# Mutating a nanobody against the enterocin A immunity protein

The target, the enterocin A immunity protein from Streptococcus: MLFTKNRKKRDEYYQQIDRIYNNDSIIISSKLREELLTSAKGLQKGDQISYLAFKLYPFVCDEVLKNKSDELISFKKYLEKTRWKYYWGSVVRA

The starting nanobody (VHH): QLQLVESGGGLVQAGGSLRLSCTASGRTSPMGWFRQGPGKEREFVALISGNGSSTYYADSVKGRFTISRDNAKNTLYLQMNSLKSEDTAVYYCAAERRTPLPYPPKTYWGKGTRVTVSS

This is the structural model for those sequences.
Amino acid sequence: MLFTKNRKKRDEYYQQIDRIYNNDSIIISSKLREELLTSAKGLQKGDQISYLAFKLYPFVCDEVLKNKSDELISFKKYLEKTRWKYYWGSVVRA
Amino acid sequence: QLQLVESGGGLVQAGGSLRLSCTASGRTSPMGWFRQGPGKEREFVALISGNGSSTYYADSVKGRFTISRDNAKNTLYLQMNSLKSEDTAVYYCAAERRTPLPYPPKTYWGKGTRVTVSS
């Protein structure tokens, strides 16, 4: 049960970052491109999705300030939600 | 293997116009133009998103050059107006093909087309 839910969330995370990385309608900064690639490598290595989203989120925020495309705004909202579990997990257990 | 072939270069007087083309042998995502002037390093000129909806220009060409693409023909264009002697360069077409994450995208380059602007 838990591994099946984690796999679905991992597949969704990959699709979300790939949609931005390979998006035909936007041009993203070199920095965001590097961070998306790093996030995908982390996903491949098995890093926790909420942690990956937490690390990626500030770069996406910066990108949205430069370019307010609907795709980037939607991705930012996805990351906001996805990183939330990492915050509560680390705060509660610490 | 993606191939990019530029055309449309030539000799033109200052103040004139020229249109460059670049035909890709297959589907691409972002495409762009770069140039290398005599004794200079290759520099960015213009970039266009895969579906053509977003463009970005070097400050030195803003308002004078227009990048566009026709994806049905796999062709990238650069309309160059109000040409100046400092626009003299070999112009290179560049393109990326989509790659699955986490693999980095591969950039492909054309052989270039020469533009000479005489005063």

The site on the target spanned two helical stretches and the loop between them. One stretch presented Tyr14, Ile17, Asp18, Tyr21 and Asn22, and the other Arg33, Leu37, Ala40, Lys41 and Gln44. The loop contributed Asp24, Ser25, Ile26 and Ile27.

All structures and binding effects described here were predicted by computation, and none was measured. Residues are numbered sequentially along each chain, without an antibody numbering scheme. Every design was made by mutating the best nanobody so far, called the working design, and was compared with it.

## The nanobody's binding loops

The first design changed Arg98 to Ser in CDR3, the third binding loop, and the mutation was expected to hurt. It replaced a long, positive side chain with a short, neutral one. Neither this nanobody nor the starting one could be placed reliably on the target, so contacts offered no explanation.

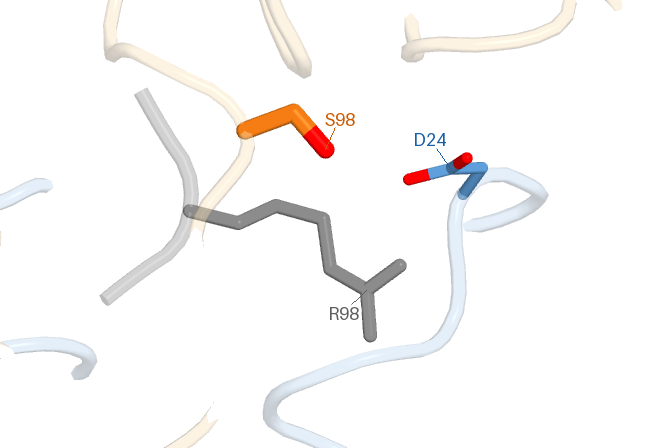
Arg98 to Ser near target Asp24, with the old binder laid onto the new pose, the old side chain in gray, the new one in orange and the target in blue. Only one of the repeated predictions is pictured each time, with dashes for its possible hydrogen bonds; a bond that most other predictions lack is treated as absent in the text.

Ser49 to Met, in CDR2, was also predicted to hurt. A small hydroxyl-bearing residue became long and nonpolar, but the binding position remained too uncertain to interpret.

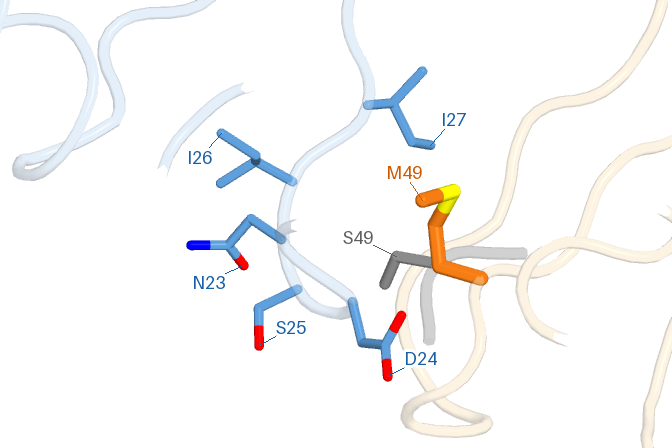
Ser49 to Met beside target residues Asn23 through Ile27.

Ser29 to Leu in CDR1 was paired with Thr99 to Pro in CDR3, and together they were expected to hurt. Both removed a hydroxyl group, and proline also restricts the backbone. With no dependable model of the complex, the cause stayed unknown.

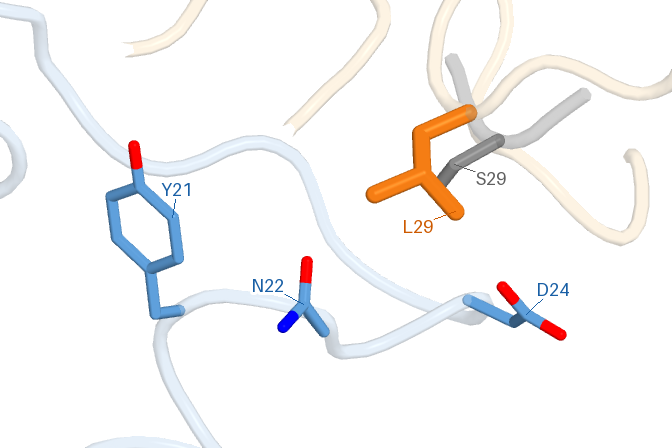
Ser29 to Leu with target Tyr21, Asn22 and Asp24.

Asn51 to Leu in CDR2 was paired with Pro100 to Arg in CDR3, a combination expected to help. The nanobody now took up a well-defined position. Leu51 lay against target Asp24, and the two residues shared a hydrogen bond between their backbones, while Arg100 only grazed target Tyr14. Leucine may have seated CDR2 better, or removing proline may have freed CDR3 to fit, but the contributions could not be separated. Both mutations entered the working design.

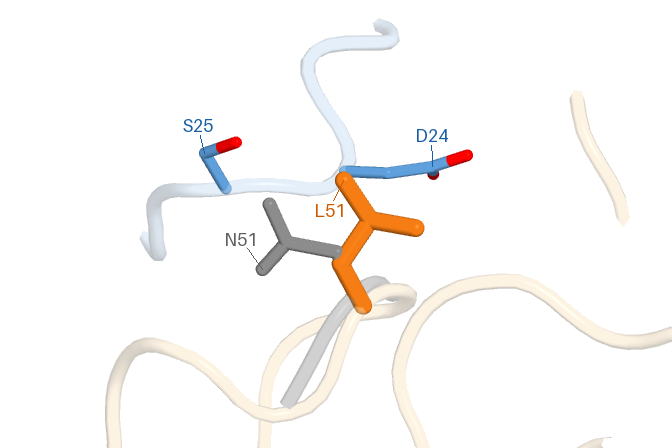
Asn51 to Leu beside target Asp24 and Ser25.

## The helical face and the edges of the site

Changing Leu101 to Pro was expected to hurt. Leucine had rested against target Tyr14, Ile17, Asp18, Tyr21 and Ala40, bridging both helices, with a hydrogen bond from its backbone to that Tyr14. Proline kept most of this but met target Leu37 in place of Ala40. Nearby, the nanobody's Arg100 gained a hydrogen bond and closer contact with target Tyr14, while its Thr99 came away from target Tyr21. The short, rigid ring probably fitted between the helices less well than leucine.

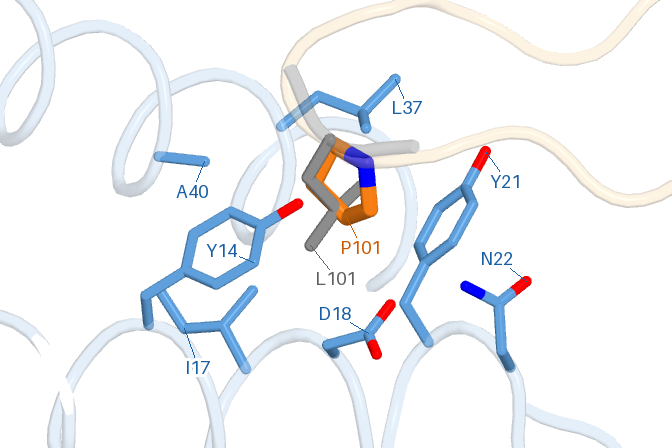
Leu101 to Pro among target Tyr14, Ile17, Asp18, Tyr21, Leu37 and Ala40.

At the far end of CDR2, Tyr56 to Gln was predicted to help. Both side chains leaned on target Ile27, so the contacts did not explain the gain. A slimmer, more flexible residue may simply have been easier to accommodate beside the target's loop. Gln56 was carried forward.

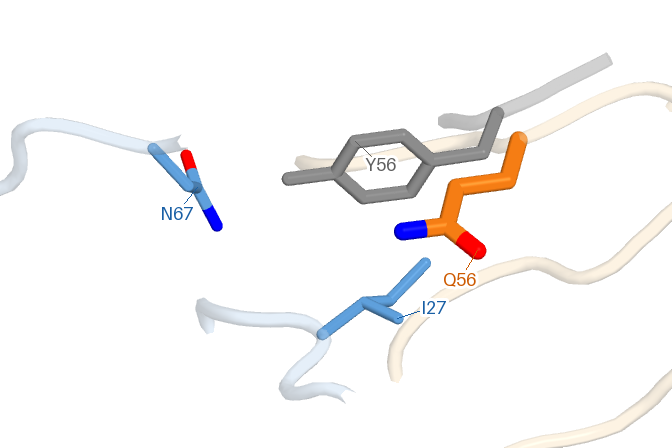
Tyr56 to Gln with target Ile27 and Asn67.

Ser53 to Gly and Tyr103 to Asp, made together, were expected to hurt greatly. Glycine could not keep the serine's hydrogen bond to the backbone of target Ser25, and the nanobody's Ser49 lost its bond to the backbone of target Asp24 as well. Tyr103 had brushed target Leu37 and Gln44, whereas aspartate brushed only the leucine. A loosened CDR2 and a charge placed near a nonpolar residue were both plausible causes.

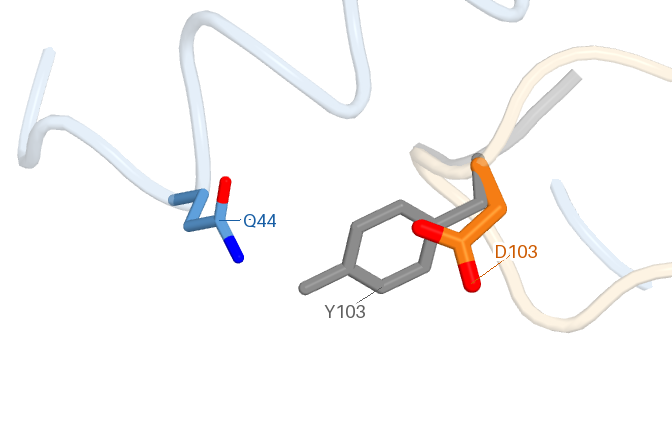
Tyr103 to Asp near target Gln44.

The next design combined Leu51 to His with Glu96 to Trp, and the pair was predicted to hurt. Histidine preserved the contact and backbone hydrogen bond with target Asp24 and added a hydrogen bond to target Ser25. Tryptophan gave up glutamate's salt bridge with target Arg33 and found no lasting partner. This design alone could not show which mutation was responsible.

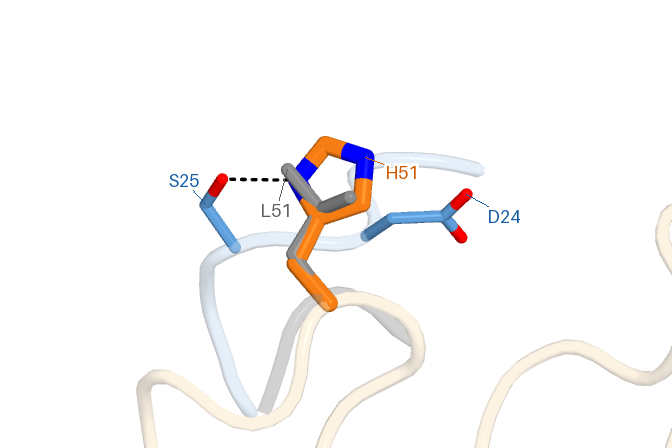
Leu51 to His beside target Asp24 and Ser25.

On its own, Tyr103 to Ile was expected to hurt. Isoleucine retained the faint contact with target Leu37 but no longer reached target Gln44. Elsewhere in CDR3, Leu101 gained contact with target Leu37 and Thr99 lost contact with target Tyr21. These shifts suggested that the tyrosine mattered more for the shape of its own loop than for its slight contact with the target.

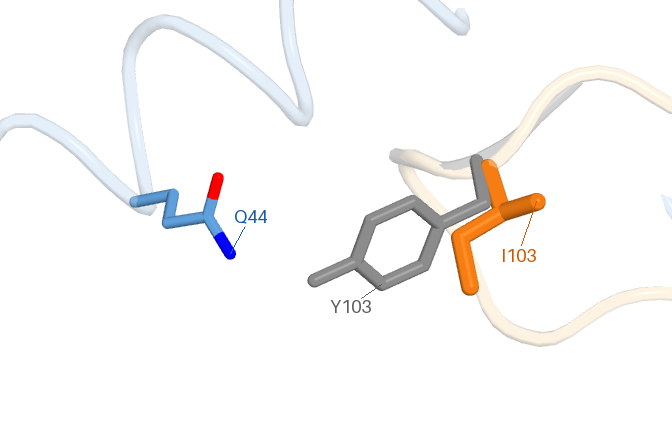
Tyr103 to Ile near target Gln44.

When Leu101 to Val accompanied Tyr103 to Ile, the two were expected to hurt severely. The nanobody could no longer be placed with confidence. Since the isoleucine alone had done less harm, valine probably added to the damage, at least in this pairing. It is shorter than leucine and branches next to the backbone, so it may have been unable to bridge the target's helices.

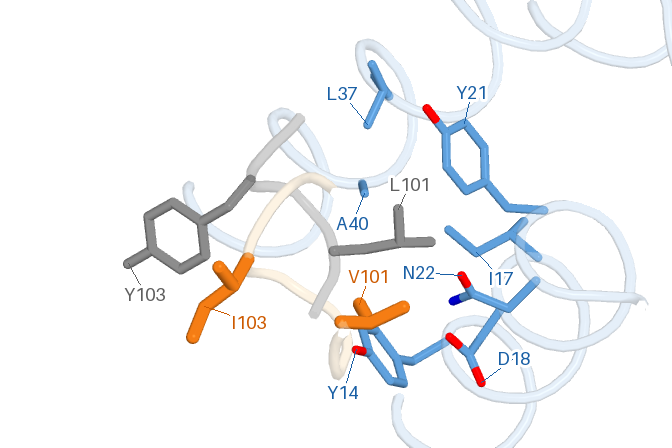
Leu101 to Val and Tyr103 to Ile, laid onto the earlier design's pose, with target residues including Tyr14, Ile17, Tyr21, Leu37 and Ala40.

## Around target Tyr21 and Asn22

Thr99 to Ala was predicted to help. Like threonine, alanine sat against target Tyr21 and hydrogen-bonded through its backbone to target Asn22. The unchanged contacts left the reason open, although a bond made by the backbone needs no side-chain hydroxyl, and a lone methyl group may have fitted more easily beside the aromatic ring. Ala99 joined the working design.

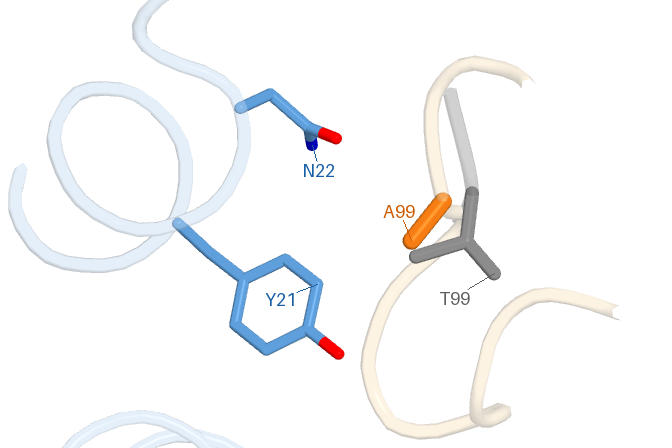
Thr99 to Ala with target Tyr21 and Asn22.

Leu51 to Ser came with the reversal Ala99 to Thr, and this pairing was expected to hurt badly. Both positions kept their contacts, and serine added a hydrogen bond to the backbone of target Asp24. However, the nanobody's Arg98 traded its salt bridge with target Asp18 for a hydrogen bond to the backbone of target Asn22. Restoring threonine undid the previous gain, and the size of the loss suggested that giving up leucine's nonpolar bulk cost something too.

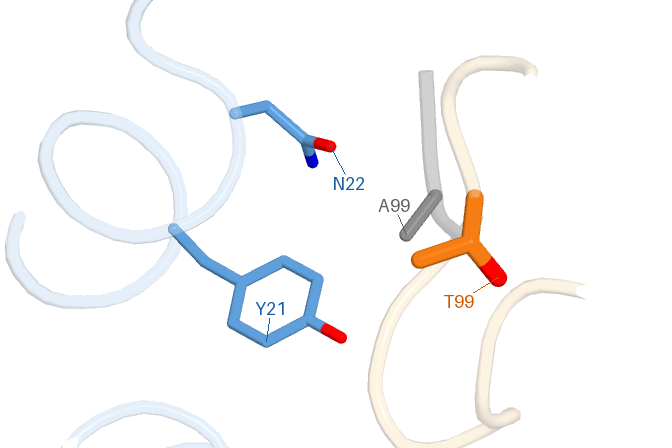
Ala99 to Thr with target Tyr21 and Asn22.

Enlarging the same position, Ala99 to Ile, was predicted to hurt. Isoleucine held alanine's contacts with target Tyr21 and Asn22, but the nanobody's Pro105 lifted off that tyrosine while its Leu101 picked up target Leu37. Isoleucine and threonine both branch at the first side-chain carbon and both fared worse than alanine, which pointed to crowding more than polarity.

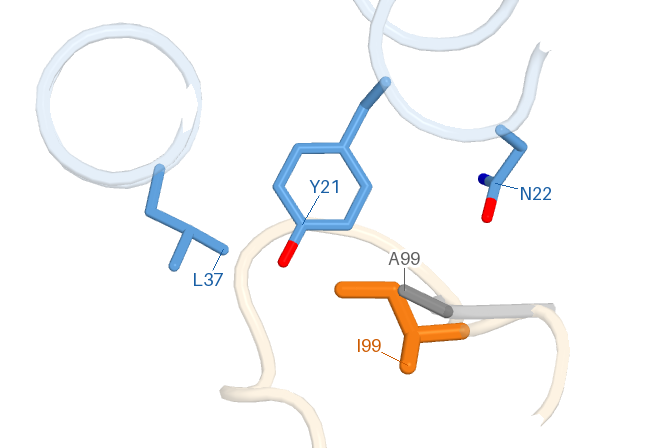
Ala99 to Ile with target Tyr21, Asn22 and Leu37.

## The target's loop and the neighboring helices

Ser49 to Thr together with Leu101 to Phe was expected to hurt a great deal, and no reliable binding position emerged. In the working design, Ser49 lay against target Ser25 and Ile26 and hydrogen-bonded to the backbone of target Asp24, while Leu101 sat between the helices. Each mutation added bulk at a closely engaged position, so either or both could have spoiled the fit.

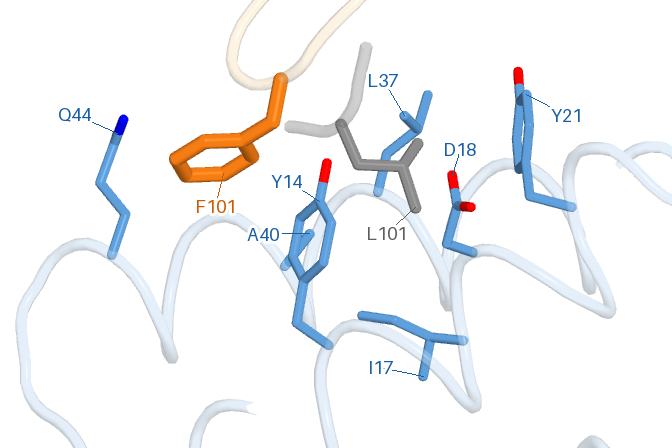
Leu101 to Phe, laid onto the earlier design's pose, with target residues including Tyr14, Ile17, Tyr21, Leu37 and Ala40.

The single mutation Ser49 to Ala was predicted to hurt. Without the hydroxyl, the hydrogen bond to the backbone of target Asp24 disappeared, as did contact with target Ile26, leaving only target Ser25. The nanobody's Ser54 also lost its bond to the backbone of that residue. Ser49 thus appeared to support a wider network holding CDR2 against the target's loop.

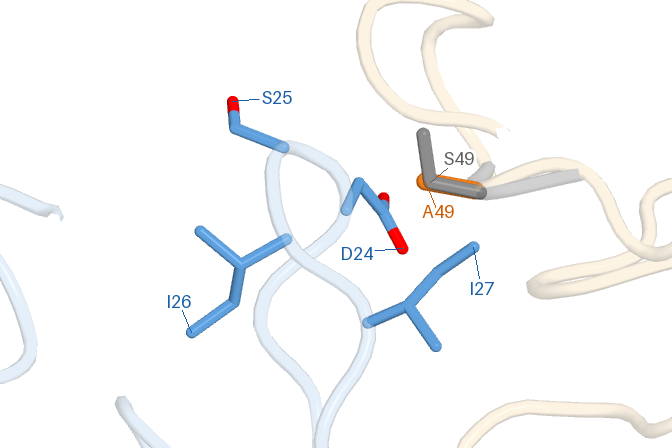
Ser49 to Ala beside target Asp24, Ser25, Ile26 and Ile27.

## Charged residues around CDR3

With Arg98 to Asn, the expectation was that the change would hurt. Asparagine still touched target Asn22, but being short and neutral it could not replace arginine's salt bridge to target Asp18. Losing that charge pair was the likely cause, consistent with the earlier result for serine at this position.

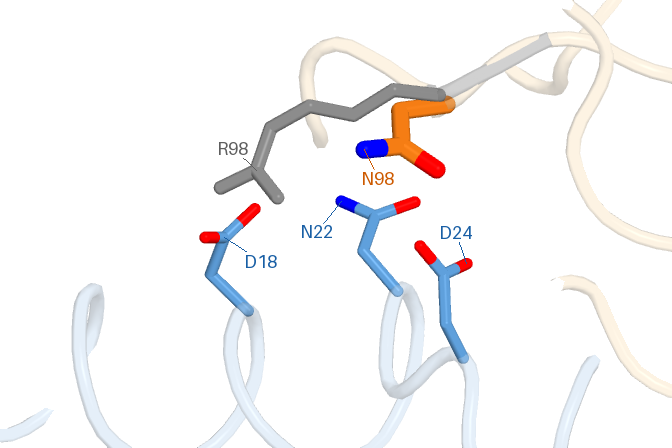
Arg98 to Asn with target Asp18, Asn22 and Asp24.

Pro105 to Lys introduced a positive charge and was expected to hurt. Lysine stayed against target Tyr21 and added hydrogen bonds with it. Meanwhile, the nanobody's Arg98 left target Asp18 for a salt bridge with target Asp24 and a bond to the backbone of target Asn22. Its Leu101 gained target Leu37, but its Ala99 and Ser54 lost contact with target Tyr21 and Ile26, respectively. Proline's rigidity may have maintained a loop shape worth more than the new bonds.

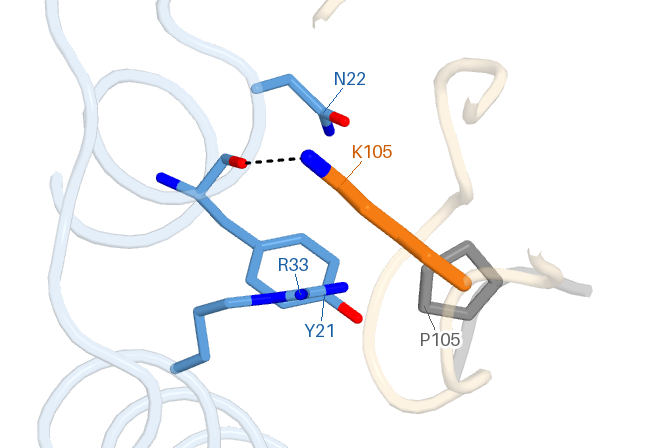
Pro105 to Lys with target Tyr21, Asn22 and Arg33.

Glu96 to Trp, this time alone, was expected to make little difference, and the working design kept glutamate. The salt bridge with target Arg33 vanished and tryptophan made no stable contact, so that bridge seemed to contribute little overall. In hindsight, His51 was the likelier source of harm when the two mutations were paired, although that design also differed at position 99.

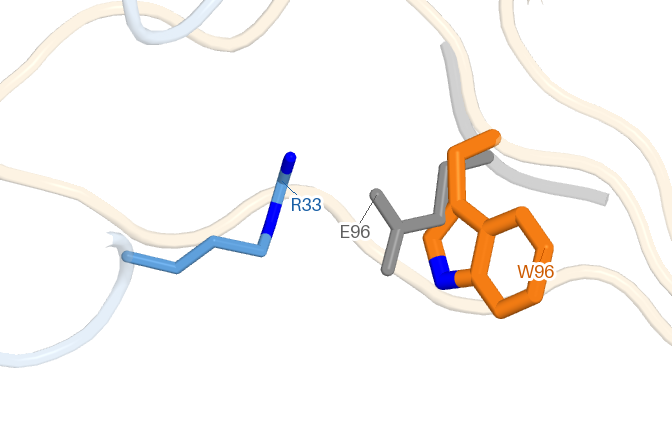
Glu96 to Trp near target Arg33.

## The whole interface

The best design carried Asn51 to Leu, Tyr56 to Gln, Thr99 to Ala and Pro100 to Arg, and it was predicted to bind far better than the starting nanobody, with a confidently modelled interface.

Its sequence: QLQLVESGGGLVQAGGSLRLSCTASGRTSPMGWFRQGPGKEREFVALISGLGSSTQYADSVKGRFTISRDNAKNTLYLQMNSLKSEDTAVYYCAAERRARLPYPPKTYWGKGTRVTVSS

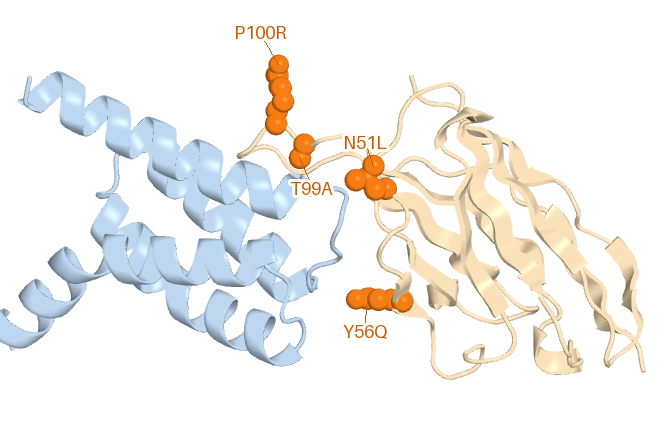
The whole final complex, with the target in pale blue, the nanobody in pale orange and the side chains that differ from the start as orange spheres.

On the target's helices, the predictions favored a closely fitted, largely nonpolar CDR3. Leucine at 101 bridged the helices, a small alanine at 99 and a rigid proline at 105 met target Tyr21, and the unvaried Pro102 covered target Ala40, Lys41 and Gln44. Tyrosine was preferred at 103 despite its faint contacts. Among the charges, arginine at 98 opposite target Asp18 appeared to matter, whereas glutamate at 96 seemed replaceable.

Along the target's loop, the predictions favored hydrogen bonds to the backbone of Asp24 and Ser25, supplied by the nanobody's own backbone at 50 and 51 and by small serines at 49, 53 and 54. They also favored glutamine over tyrosine at 56, and leucine at 51, whose initial benefit was never separated from that of Arg100. They argued against branched bulk at 99, replacing leucine at 101, and removing the hydroxyl at 49 or the charge at 98. Extra hydrogen bonds were a poor guide by themselves, since several designs gained them and were still predicted to bind less well.